Target, a PqqD family peptide modification chaperone from Pontixanthobacter: MSAIRKASGEFIETDVDDETIIVSLASGELFSVKETGLAIWKLIDGSRDRGQLITALSAAYSVDETEIAYDIDAFLTDAARAGLLA

Starting antibody Fv: VH: QVQLVQSGGGLVQPGGSLRVSCAASGFTLSQYIMDWVRQAPGKGFEWVGRSAYFGGEETTEYAASVRGRFTISRHTSEDLLYLELNTVKTEDTAVYFCARYPEPIFLGYDGRPTIAIWGQGTMVTVSS VL: DIQMTQSPSSVSASVGDRVIITCRASQGISNYLAWYQQKPGRAPRLLIYDASTLQSGVPSRFSGRGSGTEFTLTINSLQPEDFATYYCQQYYSYPLTFGGGTKVEIK

Folding the sequences together gives this model.
Amino acid sequence: MSAIRKASGEFIETDVDDETIIVSLASGELFSVKETGLAIWKLIDGSRDRGQLITALSAAYSVDETEIAYDIDAFLTDAARAGLLA
Amino acid sequence: QVQLVQSGGGLVQPGGSLRVSCAASGFTLSQYIMDWVRQAPGKGFEWVGRSAYFGGEETTEYAASVRGRFTISRHTSEDLLYLELNTVKTEDTAVYFCARYPEPIFLGYDGRPTIAIWGQGTMVTVSS
Amino acid sequence: DIQMTQSPSSVSASVGDRVIITCRASQGISNYLAWYQQKPGRAPRLLIYDASTLQSGVPSRFSGRGSGTEFTLTINSLQPEDFATYYCQQYYSYPLTFGGGTKVEIK
Repeated sequence: MSAIRKASGEFIETDVDDETIIVSLASGELFSVKETGLAIWKLIDGSRDRGQLITALSAAYSVDETEIAYDIDAFLTDAARAGLLA
Repeated sequence: QVQLVQSGGGLVQPGGSLRVSCAASGFTLSQYIMDWVRQAPGKGFEWVGRSAYFGGEETTEYAASVRGRFTISRHTSEDLLYLELNTVKTEDTAVYFCARYPEPIFLGYDGRPTIAIWGQGTMVTVSS
Repeated sequence: DIQMTQSPSSVSASVGDRVIITCRASQGISNYLAWYQQKPGRAPRLLIYDASTLQSGVPSRFSGRGSGTEFTLTINSLQPEDFATYYCQQYYSYPLTFGGGTKVEIK
């Protein structure tokens, strides 16, 4: 599985308190990313594939990989559809 | 109108193989998480597996009962989802449903999606 | 794997009755619990997700409650079209698992 990268240049983002607001430049849609989604978003830096994201977050939050894998699959699918992943 | 239209299925001998198909209508398959779920005659449901698609790549999860024997795949340009059943056993006899997750509205992870739309089901009978 | 136990396995009821179906998880699943309705020979229909959120188009006589390990589906005034089998399902972790079903039958 290839390392996961953000589609730099296709969105803008702004941190507000405990969340990040992302605006798609293509669609103008606005997304609020917080809690688990924000943790996933912050780890997408082009250095990790799906398995590496699961391992990192499982360790960071002391949760089973089968639990966090569900969240990661859902988040990555949403982010890809929104045009936020390369 | 969003629909999942299934085809394939039928009778297969133990140890054999067959493929069931699920056609997406009214949406782009590559934008959605898709599951296969089965229901043995007169029984409840068993989740078979999941296909998620992102970054131009498919990732899959399988129930232990089918891992290594079943394969989920996509033909994304044709909006088709497949389940290939290999080395089948009599306990694989069931109606197989493909299932789509809800419209992805990108919000933070304060809620998880679950199955929202089901295909009509395809009967697979494993008998000698 | 998380086991989901439904009770009762069946219930006989009349139109207008209140029906309560219970689902228990073998470990905590937060509110990641869905309820489905299935009529014979048909695909299931999602009724409730996140334990208590009504799916669009589902009548308000259906309601869900619970978190952690104990969940209920309530039908507050049973209608003729509600005679069906009901299933709970957890989506807390892989593998996804379902309850054994509760058949609601006409008395």

The site centred on the helical target residues from T66 to A82, where acidic E67, D71, D73 and D78 lay among Y70, F75, L76 and R81. It extended to the target strand around F31 and to S2 and R50. Antibody residues are marked heavy or light, and numbering is sequential along each chain. All structures and binding outcomes described here were computed rather than measured.

## Mutant 1

Light Y92->M + light L96->Y was predicted to be very harmful relative to the starting design. In CDR-L3, light Y92 had hydrogen-bonded to target E67, and light L96 had packed against target Y70. The mutant could not be placed reliably on the target, so the role of each mutation was unclear.

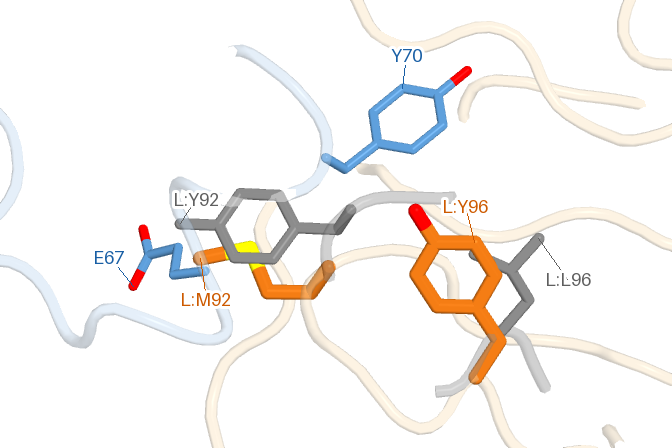
Light Y92->M + light L96->Y beside target E67 and Y70, with old side chains gray, new ones orange and target residues blue. Dashes in these pictures mark polar contacts in a single prediction; the discussion ignores those that don't recur across predictions.

## Mutant 2

Heavy A52->I + heavy Y101->L + heavy P104->I was predicted to be helpful and became the current lead. Heavy I52 kept the CDR-H2 contact with target D73, while heavy L101, like the tyrosine, only grazed target Y70. In CDR-H3, heavy P104 had packed against target D78 and R81, whereas isoleucine hydrogen-bonded to R81 through its backbone. Removing proline may have let the loop settle differently, although no mutation was tested alone.

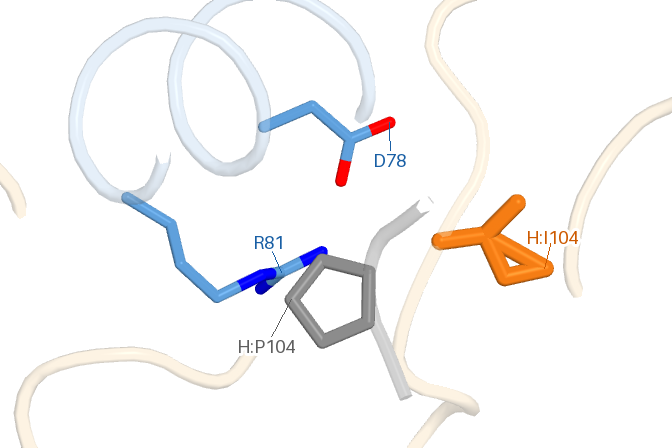
Heavy P104->I with target D78 and R81.

## Mutant 3

The combination heavy Y32->D + heavy R50->E + light Y92->L was predicted to be strongly harmful. Heavy R50 had rested against target Y70, but glutamate put a negative charge near target D73. Light L92 lost the hydrogen bond and packing with target E67, and heavy position 32 stayed peripheral. The antibody shifted, plausibly because added acid suited this acidic helix poorly.

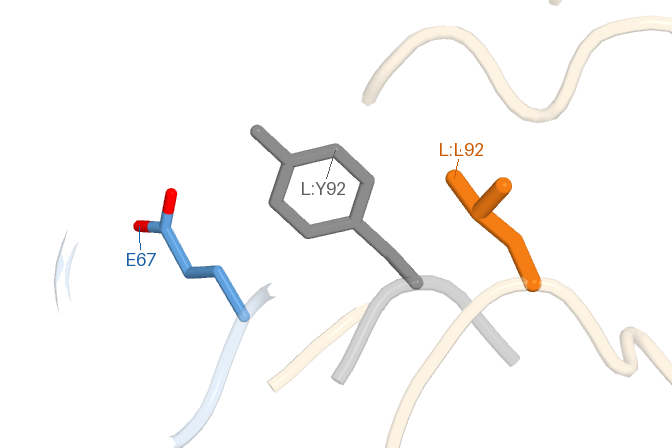
Light Y92->L with target E67.

## Mutant 4

Heavy L107->W + light Y94->S was predicted to be very harmful. Heavy L107 had only brushed the target. Light Y94, however, had packed against target A69 and Y70, hydrogen-bonded to D73 and made a backbone hydrogen bond with T66. No dependable complex emerged, but serine would be expected to lack the reach for those side-chain contacts.

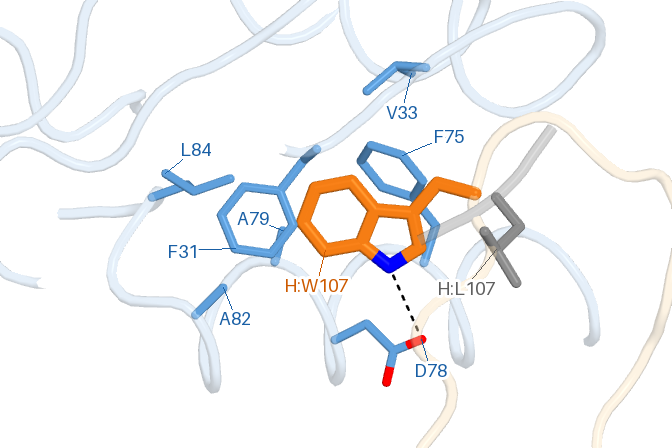
Heavy L107->W among target residues including F31, F75 and D78.

## Mutant 5

Together, heavy F54->R + heavy G108->S were predicted to be harmful. Arginine retained the contacts of heavy F54 with target I4 and L76 and added A80, while heavy position 108 stayed marginal. A charge on this nonpolar patch may have cost more than the added contact returned.

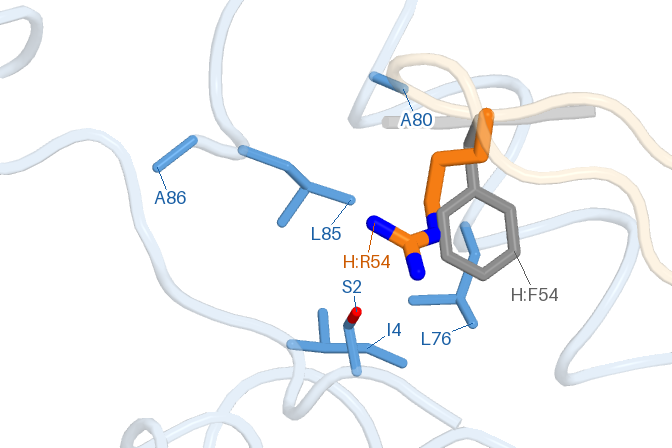
Heavy F54->R near target I4, L76 and A80.

## Mutant 6

For heavy I52->Y + light Y94->N, the predicted effect was severely harmful. Both original residues had contacted target D73, and light Y94 had also covered A69 and Y70. Crowding in CDR-H2 and loss of the CDR-L3 ring were possible causes, but the modelled complex was too uncertain to distinguish them.

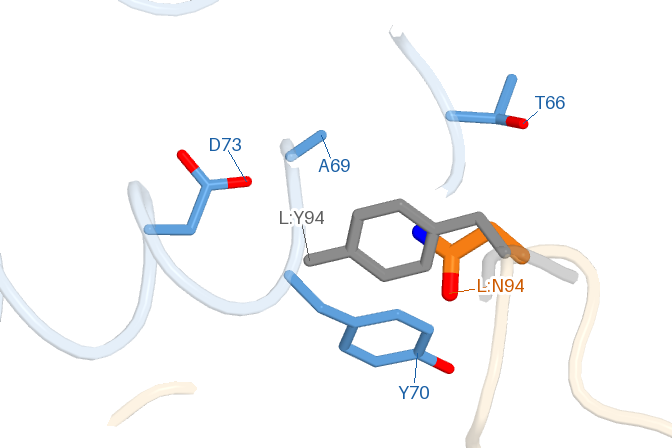
Light Y94->N with target T66, A69, Y70 and D73.

## Mutant 7

Heavy R50->I + heavy L101->F + heavy I105->R was predicted to be harmful. Heavy R105 turned a faint contact with target D78 into a salt bridge, but lay near the like charge of target R81. Heavy positions 50 and 101 lost touch with target Y70. The antibody also moved, breaking the salt bridge from heavy E61 to target R50, so one ion pair was gained as another was lost.

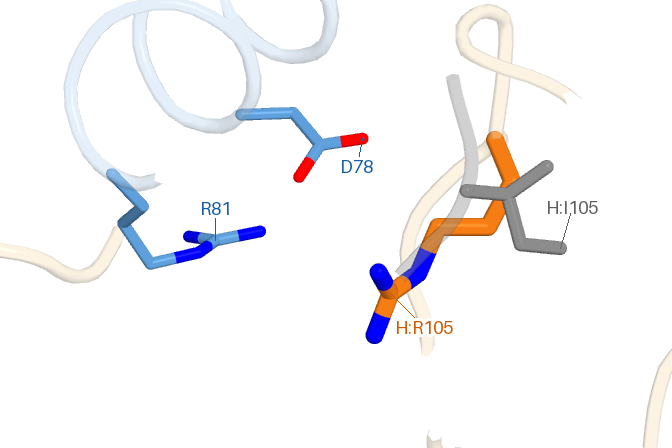
Heavy I105->R with target D78 and R81.

## Mutant 8

The pair heavy F106->Y + heavy T114->Y was predicted to be harmful. Heavy F106 had lain against a largely hydrophobic patch of target F31, V33, F75, D78, A79 and L84. Tyrosine kept only F75 and D78, although its backbone gained a hydrogen bond to D78. Its hydroxyl may have been unwelcome in that patch. Heavy Y114 lost threonine's slight contact with target Y70.

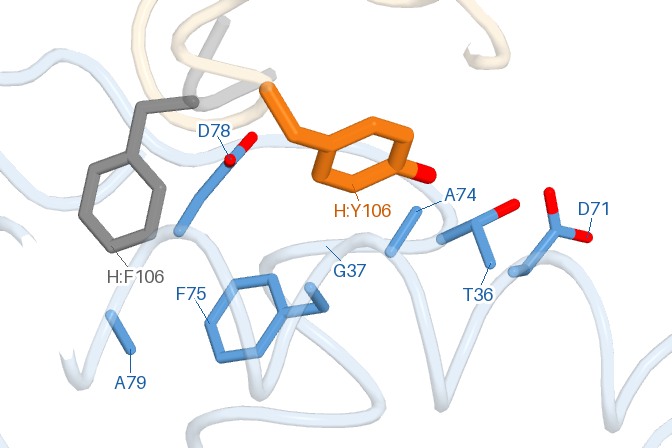
Heavy F106->Y near target A74, F75 and D78.

## Mutant 9

Heavy G55->A + heavy G108->N was predicted to be helpful, and both mutations were carried forward. Heavy A55 just reached target A80 and A86, where glycine had made no stable contact, and heavy N108 only skimmed target S32, much as before. These contacts did not explain the gain, though replacing glycines may have steadied the loops.

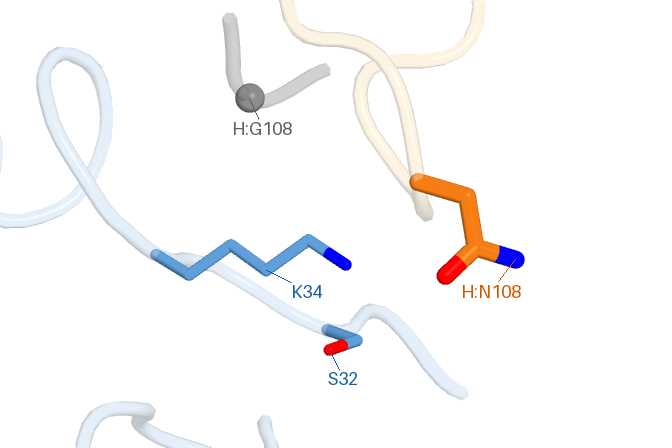
Heavy G108->N near target S32 and K34, with the old binder superimposed on the new pose.

## Mutant 10

Heavy Y32->K + heavy L107->F + light Y91->F was predicted to be very harmful. Heavy L107 had touched target F31, whereas phenylalanine spread across a patch that included I22, V33, W41 and F75. Light F91 exchanged packing on target Y70 for a backbone hydrogen bond, and heavy K32 made no lasting contact. The antibody shifted, losing hydrogen bonds from heavy Q31 to target R81 and from heavy R50 to target Y70. Such losses may have outweighed the richer local packing.

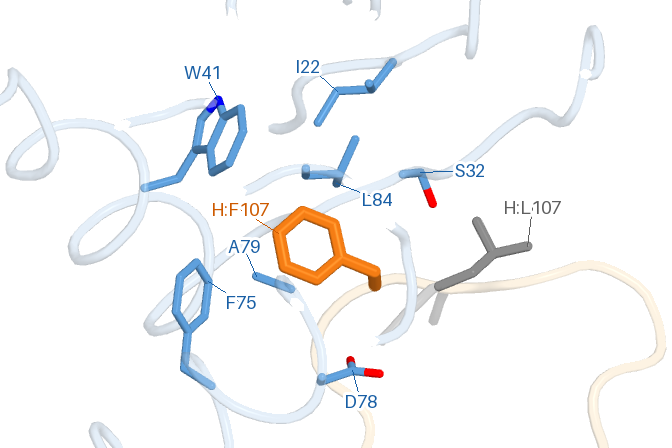
Heavy L107->F near target I22, W41, F75 and L84.

## Mutant 11

Within CDR-H3, heavy I105->G + heavy F106->Y + heavy R112->Y was predicted to be strongly harmful. Heavy R112 had formed a salt bridge with target D71, packed against Y70 and hydrogen-bonded to the E67 backbone. Tyrosine did none of this, and heavy G105 gave up packing on target F31. New hydrogen bonds from heavy Y106 to target D71 and D78 apparently could not compensate.

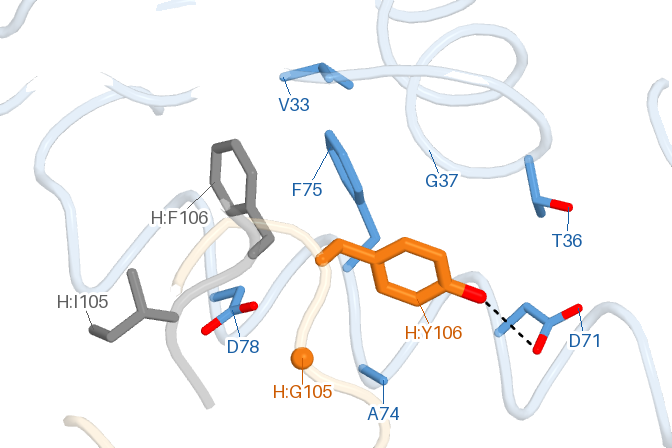
Heavy F106->Y + heavy I105->G near target D71, F75 and D78.

## Mutant 12

Heavy F54->I + light Y92->F, predicted to be helpful, replaced the current lead. Heavy I54 kept contact with target L76 but not I4. Light F92 still packed against target E67 without the hydrogen bond, suggesting that the hydroxyl was dispensable. Heavy L107 gained contact with target A79, but the mutated residues' own contacts did not account for the improvement.

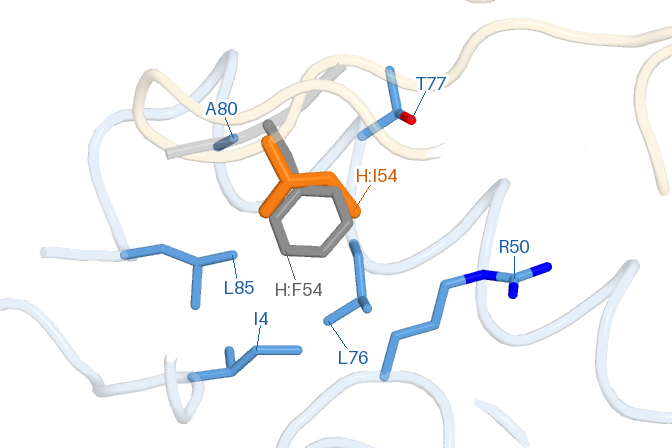
Heavy F54->I near target I4, L76 and A80.

## Mutant 13

The prediction for heavy R112->F + light Y94->T was a severely harmful effect. These mutations removed the charge that paired with target D71 and the tyrosine that bonded to D73, both from residues that had packed against target Y70. No trustworthy binding arrangement was found.

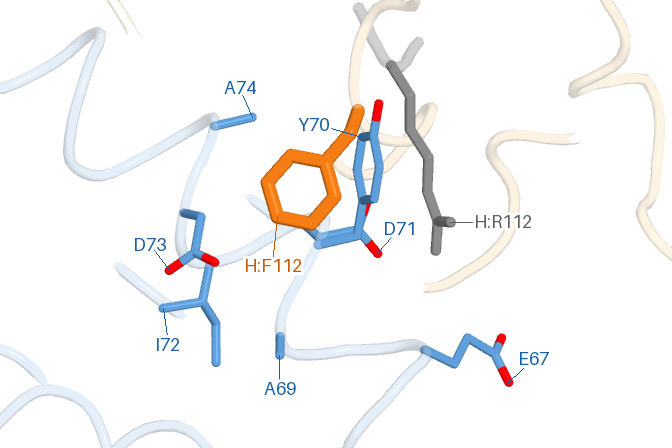
Heavy R112->F near target E67, Y70 and D71, with the mutant superimposed on the earlier design's pose.

## Mutant 14

In CDR-L3, light S93->W + light Y94->K was predicted to be very harmful. Light S93 had sat against target T66 and E67, where tryptophan may have been too bulky. Lysine might in principle pair with target D73, but it lacks the flat ring of light Y94. The mutant's placement was too uncertain to check either idea.

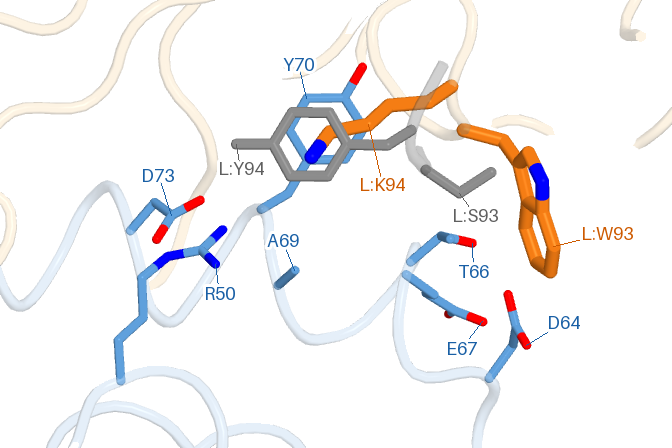
Light S93->W + light Y94->K near target T66, E67, Y70 and D73.

## Mutant 15

Heavy N108->G + light F92->Y + light Y94->A was predicted to be strongly harmful. In the current lead, heavy N108 had packed against target F31 and hydrogen-bonded to the S32 backbone, but the mutant gave no reliable complex for comparison. The first two mutations restored residues found in earlier leads, so stripping the light Y94 ring from target A69 and Y70 was the likeliest cause.

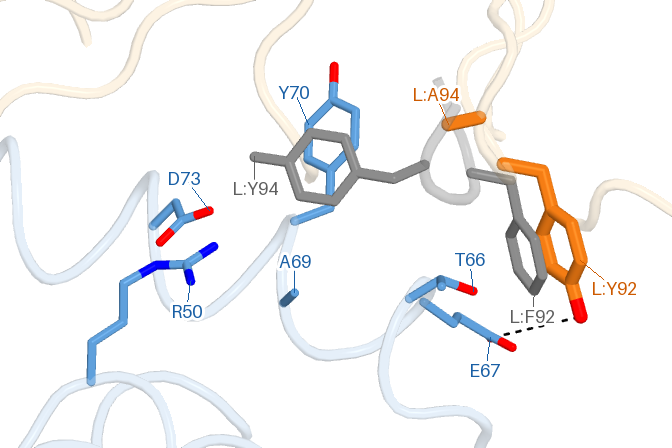
Light F92->Y + light Y94->A near target E67, A69, Y70 and D73.

## Mutant 16

Combined, heavy N108->Q + heavy R112->Y were predicted to be very harmful. The original residues had tied CDR-H3 to the target strand at F31 and S32 and to the helix at E67, Y70 and D71. A longer amide and a lost charge may have disturbed both ties, although the new contacts could not be assigned.

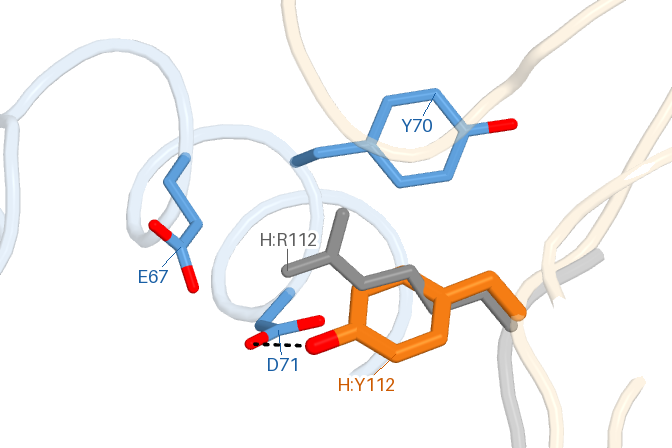
Heavy R112->Y with target E67, Y70 and D71.

## Mutant 17

Heavy N108->W + light Y91->T was predicted to be severely harmful. Heavy W108 packed against target F75 instead of F31 and S32, and heavy I105 and L107 also lost F31, suggesting that the large ring drew the loop off the strand. Light T91 still touched target Y70, but heavy R50 lost its hydrogen bond to that residue.

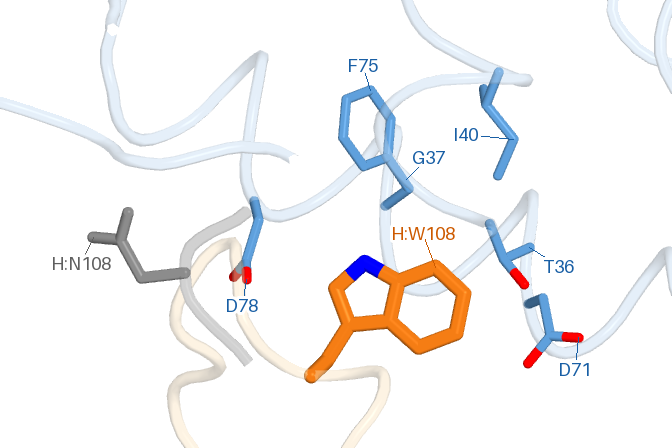
Heavy N108->W near target D71, F75 and D78, with the old binder superimposed on the new pose.

## Mutant 18

Heavy N108->F + light Y91->H was predicted to be harmful. Heavy F108 lost the contacts with target F31 and S32, and light H91 only grazed target Y70, where tyrosine had packed. Heavy L107 also let go of target F75 and its hydrogen bond to D78. A new salt bridge from heavy R112 to target E67 apparently did not offset these losses.

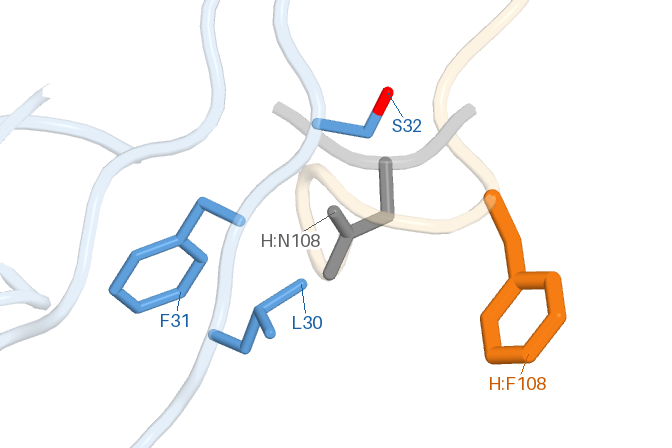
Heavy N108->F with target L30, F31 and S32.

## The final design and what the target favored

The best design was mutant 12: VH: QVQLVQSGGGLVQPGGSLRVSCAASGFTLSQYIMDWVRQAPGKGFEWVGRSIYIAGEETTEYAASVRGRFTISRHTSEDLLYLELNTVKTEDTAVYFCARLPEIIFLNYDGRPTIAIWGQGTMVTVSS VL: DIQMTQSPSSVSASVGDRVIITCRASQGISNYLAWYQQKPGRAPRLLIYDASTLQSGVPSRFSGRGSGTEFTLTINSLQPEDFATYYCQQYFSYPLTFGGGTKVEIK

It carried heavy A52->I + heavy F54->I + heavy G55->A + heavy Y101->L + heavy P104->I + heavy G108->N + light Y92->F. Together these were predicted to be very helpful relative to the start, and the interface was modelled with confidence.

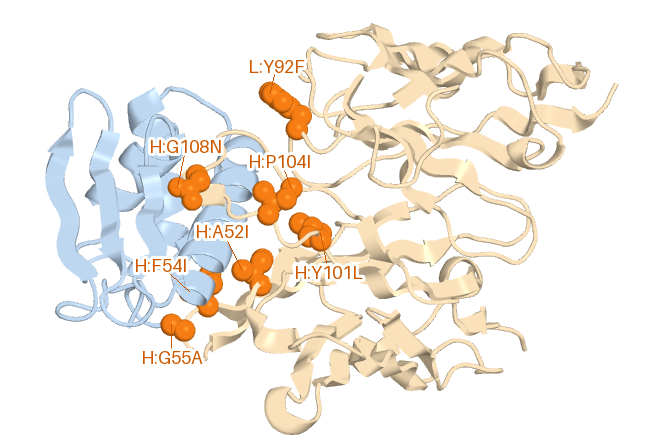
The final complex, with the target pale blue, the binder pale orange and side chains that differ from the start as orange spheres.

Because mutations were always combined, preferences at single positions remained inferences. The predictions favored surrounding target Y70 with light Y91, Y94 and L96 and heavy R50, R112 and P113. The best-supported needs were tyrosine at light 94, for packing and a hydrogen bond to target D73, and arginine at heavy 112, for the salt bridge to target D71. Every mutant that replaced either was predicted to be very harmful. Beside target E67, an aromatic ring at light 92 and a small residue at light 93 were preferred.

Around this core, the predictions favored isoleucines at heavy 52 and 54, against target D73 and L76. They also favored a hydrophobic stretch from heavy 104 to 107, which covered target F31, V33 and F75 while its backbone bonded to D78 and R81, followed by asparagine at heavy 108 to reach the target S32 backbone. They disfavored acid near target D73, positive charge beside L76 or R81, large rings at heavy 108, and new contacts gained at the expense of established ones.